Biochemist: What is the target?

Structural biologist: A GNAT family acetyltransferase from Burkholderiaceae, possibly just one domain of it. The site is a helical surface with aromatic side chains and several arginines.

Biochemist: The target sequence is: MIELEKLDVHHVLAVGAKLQAAQQLTVHAIDENYARMLIANKGVAWAVVEDGETIACGGIAEAWAQRAIAWSMITPRAFRYFRQLHRLVKRVLDESLWARIEIDVRADHVAGCRWADHLGFVVEGVRRKYTPDGADMILYARVK

The binder, a nanobody, starts as: EVQLVESGGGLVQAGGSLRLSCVASGIKLDDFPNAWYRQPPGNERDWVATIAFGETAYADSVKGRFTVSRDNAKNTLYLQMNSLEPEDTATYYCWDDDREIWGQGTLVTVSS

Folding the sequences together gives this model.
């Protein structure tokens, strides 16, 4: 059984530790300062919790009026609940008031790219050699 | 009626290989997650492997030895198990996340 909780610093740090232990590449170090920045963003954010364990985090951070940036941090354990997670995320996106929501996805992250497509995001471009490790990022947007 | 039917289990010596199949009927397998779980005798079901959106993930205990795959044209999920160990002895179940359903299981016994 999974539950949604309002995002807090401990959720971000718990997921970050699990991603670090899994040696997943991130653009940002997942530390307390980064976690507090995610919490402070205008918009919405949640943690996904399974039996007291944080297995995913995500949110939509307003960049300016009508434009927002969505983000997620998903551990392998969250795949056990992924269709439920997908339905919840899609409902949040559908019900949001922002005219434009963007995401950036590593081009080599096949699952992320396919999920973006299932959520209704459309490719708008490629940020070539964007990450510190030289990976391309695909810019997706969902526009109303 | 939606069903998942596992097959391919049996008795095998340590170091051997088996390939499990899970045929779905009443549903079409897609990009969304399908998984293998196993239940060792007298224990709870443990996650083994997941395939979703063209990517795979494995439990640490099977990483490098097991491979999950899916053939959507045959509506079948597979688990290739190599370098089997006695600790891999379990009933293996396939699972579909959308319907939250399980197969009946197929027994794998690995002798030392």
């Amino acid at each position: 059984m999974i539950e949604l909780e309002k995002l807090d610093v401990h959720h971000v740090l718990a997921v970050g530790a699990k991603l670090q232990a899994a040696q997943q590449l991130t653009v940002h170090a997942i530390d307390e300062n980064y976690a507090r920045m995610l919490i402070a963003n205008k918009g919405v954010a949640w943690a996904v919790v399974e039996d007291g364990e944080t297995i995913a985090c995500g949110g939509i951070a307003e960049a300016w009026a009508q434009r927002a940036i969505a983000w997620s941090m998903i551990t392998p354990r969250a795949f056990r609940y992924f269709r439920q997670l997908h339905r919840l995320v899609k409902r949040v996106l559908d019900e949001s008031l922002w005219a434009r929501i963007e995401i950036d996805v590593r081009a080599d992250h096949v699952a992320g790219c396919r999920w973006a497509d299932h959520l209704g995001f459309v490719v708008e471009g490629v940020r070539r050699k964007y990450t510190p490790d030289g990976a391309d990022m695909i810019l997706y947007a969902r526009v109303k | 009626e939606v069903q998942l039917v596992e097959s391919g289990g049996g008795l095998v010596q340590a170091g051997g290989s088996l390939r499990l199949s899970c045929v779905a009927s009443g549903i079409k397998l897609d990009d969304f997650p399908n998984a293998w779980y196993r239940q060792p005798p007298g224990n709870e079901r443990d996650w083994v492997a997941t395939i979703a959106f063209g990517e795979t993930a494995y439990a640490d205990s099977v990483k490098g030895r097991f491979t999950v795959s899916r053939d959507n044209a045959k509506n079948t999920l597979y688990l290739q198990m190599n370098s089997l160990e006695p600790e891999d002895t379990a009933t293996y179940y396939c699972w579909d996340d959308d319907r939250e359903i399980w197969g009946q299981g197929t027994l794998v016994t690995v002798s030392s």

Structural biologist: Numbering runs sequentially along each chain, not by an antibody scheme. All structures and effects here are computed from predicted interfaces, not measured.

Biochemist: The first step makes three swaps in the binder: P to A at position 33 in CDR1, A to V at position 52 in CDR2, and E to Q at position 100 in CDR3. The start has no reliable pose, so the old contacts are unknown. Good or bad for predicted binding?

Structural biologist: Good, by a lot. A33 rests on target F82, V52 on target F79 and F82, and Q100 on target R83. Nonpolar side chains plausibly suit those phenylalanines, but this step cannot apportion credit. This becomes the template, the best design so far, on which the next swap is made.

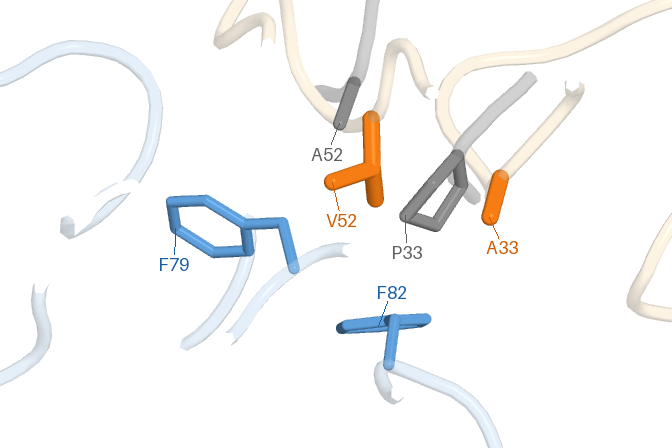
Close-up of binder swaps A to V at position 52 and P to A at position 33 with target F79 and F82, old side chains in gray, new ones in orange and target residues in blue. Only one of the repeated predictions is pictured each time, with dashes for its possible hydrogen bonds; the text goes by what most predictions agree on, which may be fewer bonds.

Biochemist: Next is Y to K at position 58 in CDR2, where the tyrosine grazes target R77. Is predicted binding increased, decreased or unchanged?

Structural biologist: Sharply decreased. The lysine also only grazes R77, and binder E55 loses its contact with target F79. A positive charge near arginine may be unwelcome, though such slight contact hardly explains the drop.

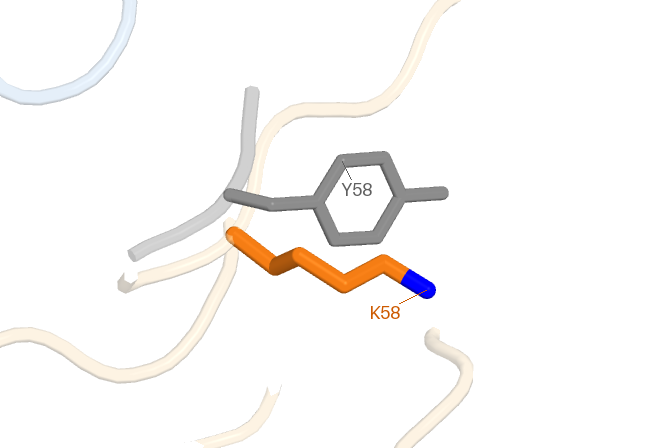
Close-up of Y to K at binder position 58, with no target residue near enough to draw.

Biochemist: E to D at position 55 in CDR2, where the glutamate lies against target F79 and A111. Is this variant predicted to bind less well than the template?

Structural biologist: Yes, weaker binding is predicted. The aspartate keeps both contacts and hydrogen-bonds to target H109, while binder A57 gains target P76 and F79. Perhaps the shorter side chain holds its charge too near a nonpolar surface.

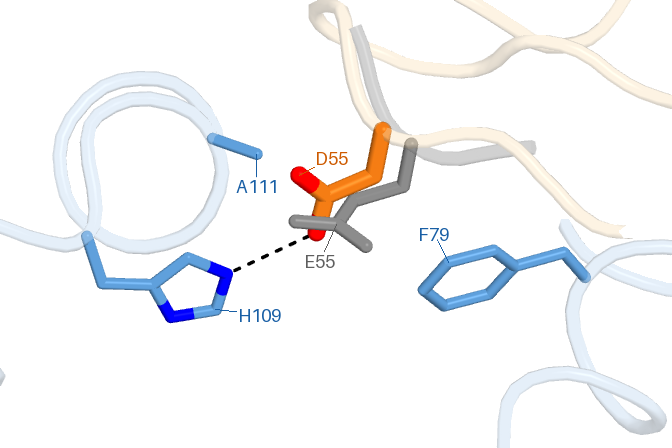
Close-up of E to D at binder position 55, with target F79, H109 and A111.

Biochemist: And replacing that same glutamate, E to A at position 55: good or bad?

Structural biologist: Good, in the prediction. Alanine touches only target F79, but binder T50 now meets F79 too, and binder A57 meets target P76 and F79. A small, uncharged residue probably lets the loop settle on the ring. The template takes A55.

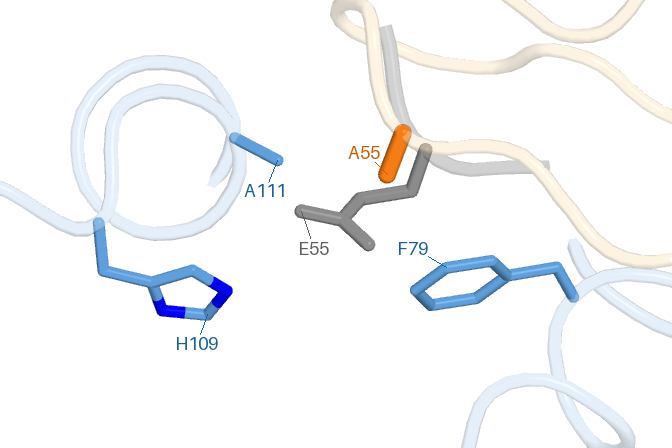
Close-up of E to A at binder position 55, with target F79, H109 and A111.

Biochemist: V to P at position 52, where valine sits against target F79 and F82. How would you classify the effect?

Structural biologist: Predicted binding is greatly decreased. Proline touches both rings, and binder D97 gains a salt bridge to target R83, so the contacts don't explain it. Proline's constrained backbone may strain CDR2.

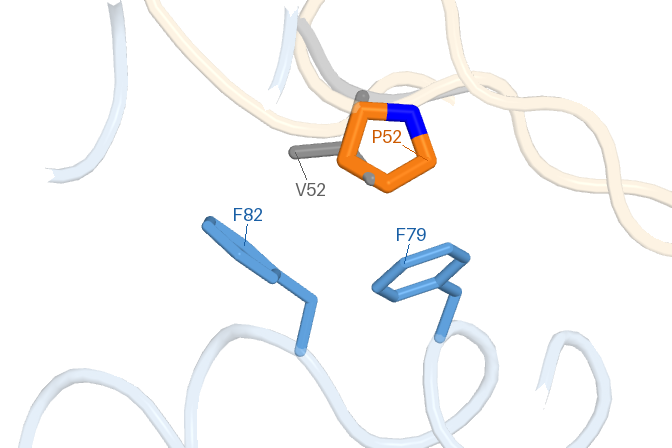
Close-up of V to P at binder position 52, with target F79 and F82.

Biochemist: Q to D at position 100, where glutamine lies along target R83. Is weaker binding predicted?

Structural biologist: Yes, it is predicted to be much weaker. Aspartate scarcely reaches R83. Despite its complementary charge, it seems too short to lie along the arginine.

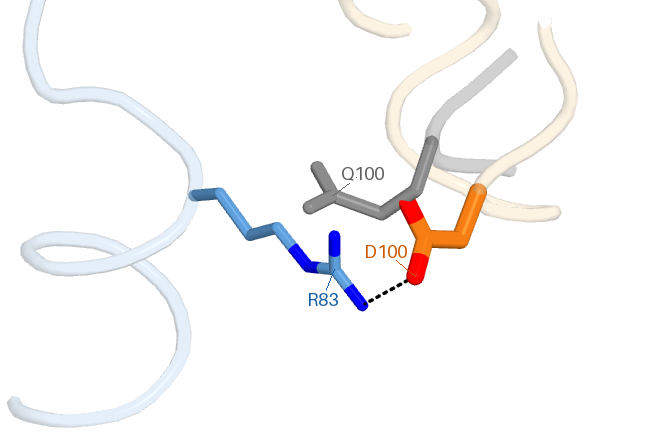
Close-up of Q to D at binder position 100, with target R83.

Biochemist: Then Q to E at position 100, putting the starting residue back in that glutamine's place. Good or bad?

Structural biologist: Bad for predicted binding, though less so than aspartate. Glutamate keeps the contact with target R83 and adds a salt bridge. Both length and neutrality seem to matter, perhaps because stripping water from a charge costs more than the bridge repays. Q100 stays.

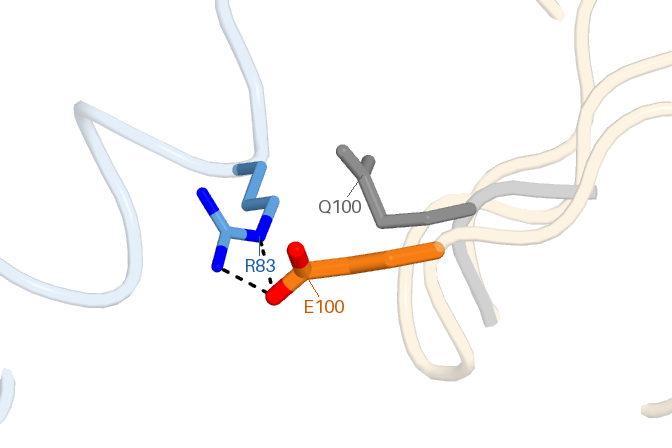
Close-up of Q to E at binder position 100, with target R83.

Biochemist: D to S at position 97 in CDR3. The aspartate presses against target R83 and hydrogen-bonds to its backbone. Increased, decreased or unchanged?

Structural biologist: Predicted binding is heavily decreased, and no trustworthy pose remains. Serine is shorter and uncharged, and presumably cannot anchor the loop in the same way.

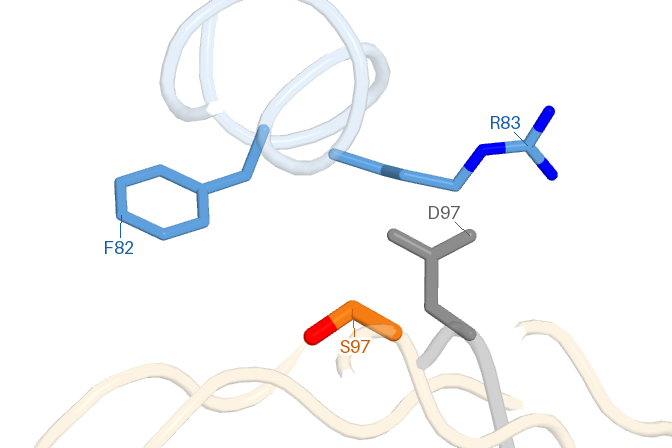
Close-up of D to S at binder position 97, with target F82 and R83.

Biochemist: F to S at position 53 in CDR2. The ring nestles among target F82, A111, R114, W115 and H118. Would this variant be expected to bind less well than the template?

Structural biologist: Yes, predicted binding is far weaker, and again the binder cannot be placed reliably. A small polar side chain likely leaves that largely aromatic pocket unfilled.

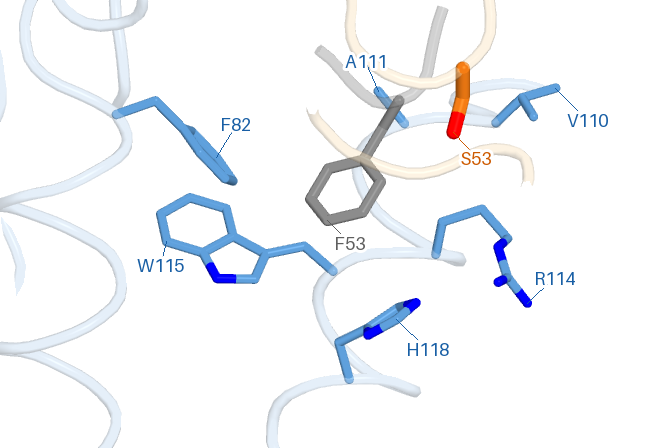
Close-up of F to S at binder position 53, with target F82, V110, A111, R114, W115 and H118.

Biochemist: A to I at position 57 in CDR2, where alanine contacts target P76 and F79. Good or bad?

Structural biologist: Very bad, as modelled. Isoleucine touches target R77 and F79, but binder W47 loses R77, and binder T50 and A55 lose F79. The extra bulk appears to prop the surfaces apart.

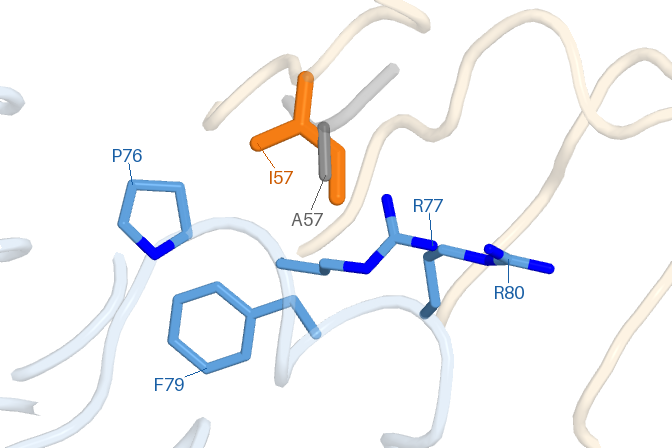
Close-up of A to I at binder position 57, with target P76, R77, F79 and R80.

Biochemist: For that same alanine, how would you classify A to G at position 57?

Structural biologist: Predicted binding is increased. Glycine only brushes target P76 and F79, while binder D31 gains contact with target R114. Removing the side chain may let the whole binder seat better. G57 joins the template.

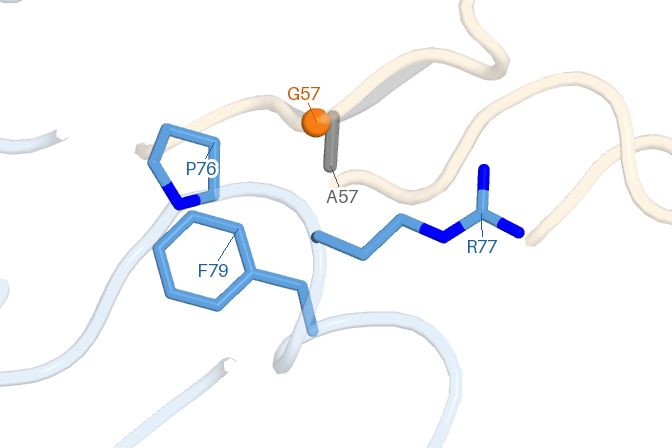
Close-up of A to G at binder position 57, with target P76, R77 and F79.

Biochemist: A to I at position 55, where alanine rests on target F79. Is predicted binding weaker than the template's?

Structural biologist: Yes, much weaker as modelled, with no dependable pose. Since alanine also outdoes both acids, this position seems to need a residue that is small as well as uncharged.

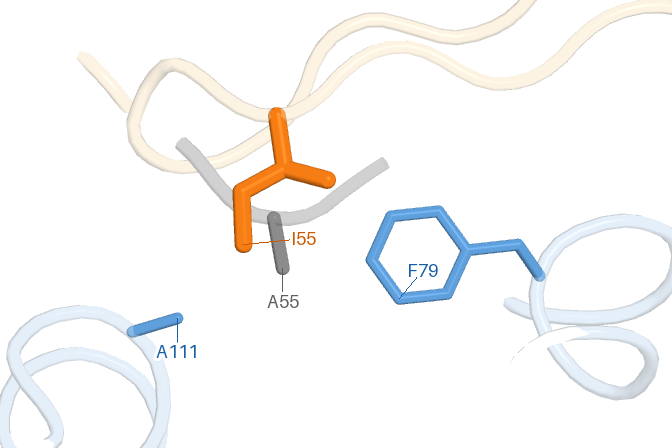
Close-up of A to I at binder position 55, with target F79 and A111.

Biochemist: G to V at position 57, where glycine just skims target P76 and F79. Good or bad?

Structural biologist: The prediction is very bad. Valine makes fuller contact with both, but three binder residues lose target partners: D31 loses R114, W47 loses R77, and T50 loses F79. Like isoleucine, it probably acts as a wedge.

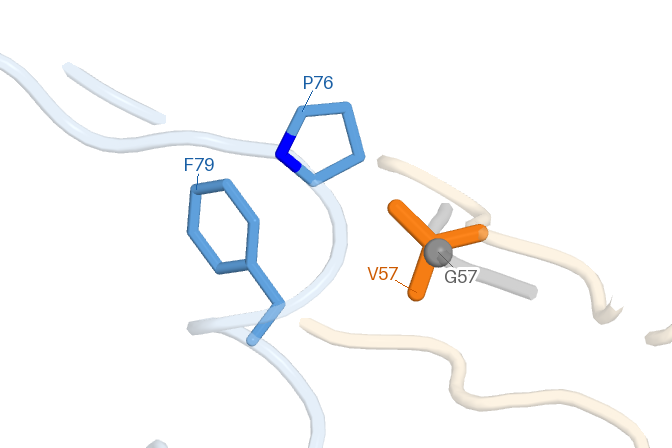
Close-up of G to V at binder position 57, with target P76 and F79.

Biochemist: D to E at position 98 in CDR3, where aspartate hardly touches target R83. Increased, decreased or unchanged?

Structural biologist: Essentially unchanged in the prediction. Glutamate is just as peripheral, which is probably why its length matters little. The template keeps D98.

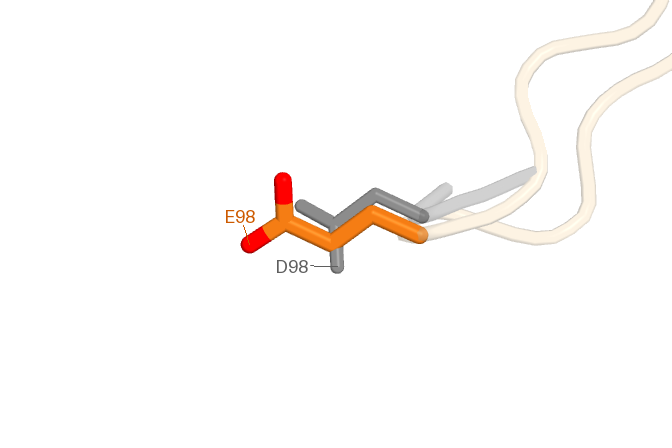
Close-up of D to E at binder position 98, with no target residue near enough to draw.

Biochemist: A to I at position 33, where alanine sits on target F82. Is this variant predicted to bind less well than the template?

Structural biologist: No, comparable binding is predicted. Isoleucine touches target F82 and R83, and binder D97 and D98 gain salt bridges to R83. However, binder F53 loses F82, D97 loses its backbone hydrogen bond, and Q100 loses R83. Gains and losses apparently cancel, and A33 stays.

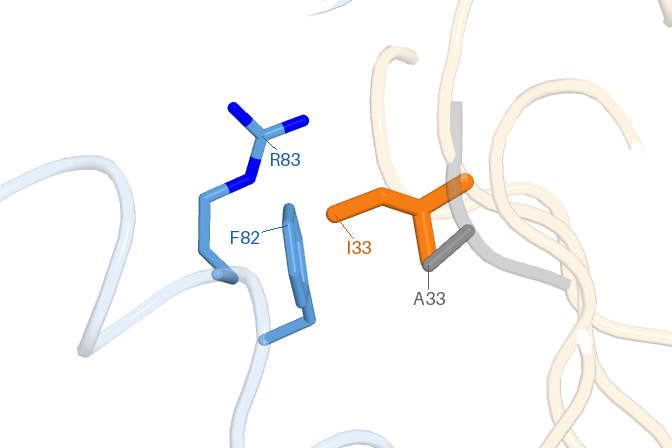
Close-up of A to I at binder position 33, with target F82 and R83.

Biochemist: Which design is best overall?

Structural biologist: The template carrying A33, V52, A55, G57 and Q100. It has a confidently modelled interface and is predicted to bind far better than the start.

Its sequence is: EVQLVESGGGLVQAGGSLRLSCVASGIKLDDFANAWYRQPPGNERDWVATIVFGATGYADSVKGRFTVSRDNAKNTLYLQMNSLEPEDTATYYCWDDDRQIWGQGTLVTVSS

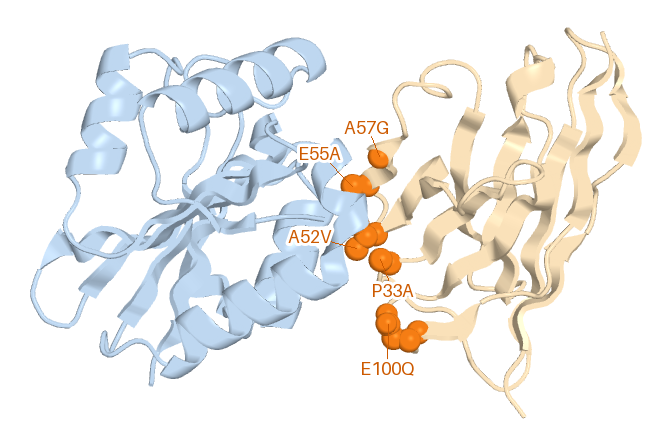
The whole final complex, with the target pale blue, the binder pale orange and side chains that differ from the start as orange spheres.

Biochemist: So what does this target want from a binder?

Structural biologist: The predictions favor an aromatic ring at binder position 53, among target F82, A111, R114, W115 and H118, and compact side chains over target F79 and F82, supplied by A33, T50, V52 and A55. At target R83, they favor aspartate at binder position 97 and the long, neutral glutamine at 100. Binder D31 forms a salt bridge with target R114, F32 contacts target F82, H86 and H118, and framework W47 contacts target R77 and R80, though no swap tests those three.

They favor glycine at binder position 57, and argue against bulk at 55 or 57, acids at 55 or 100, proline at 52, lysine at 58, and serine at 53 or 97. On this surface, a close overall fit appears to count for more than an added salt bridge or hydrogen bond.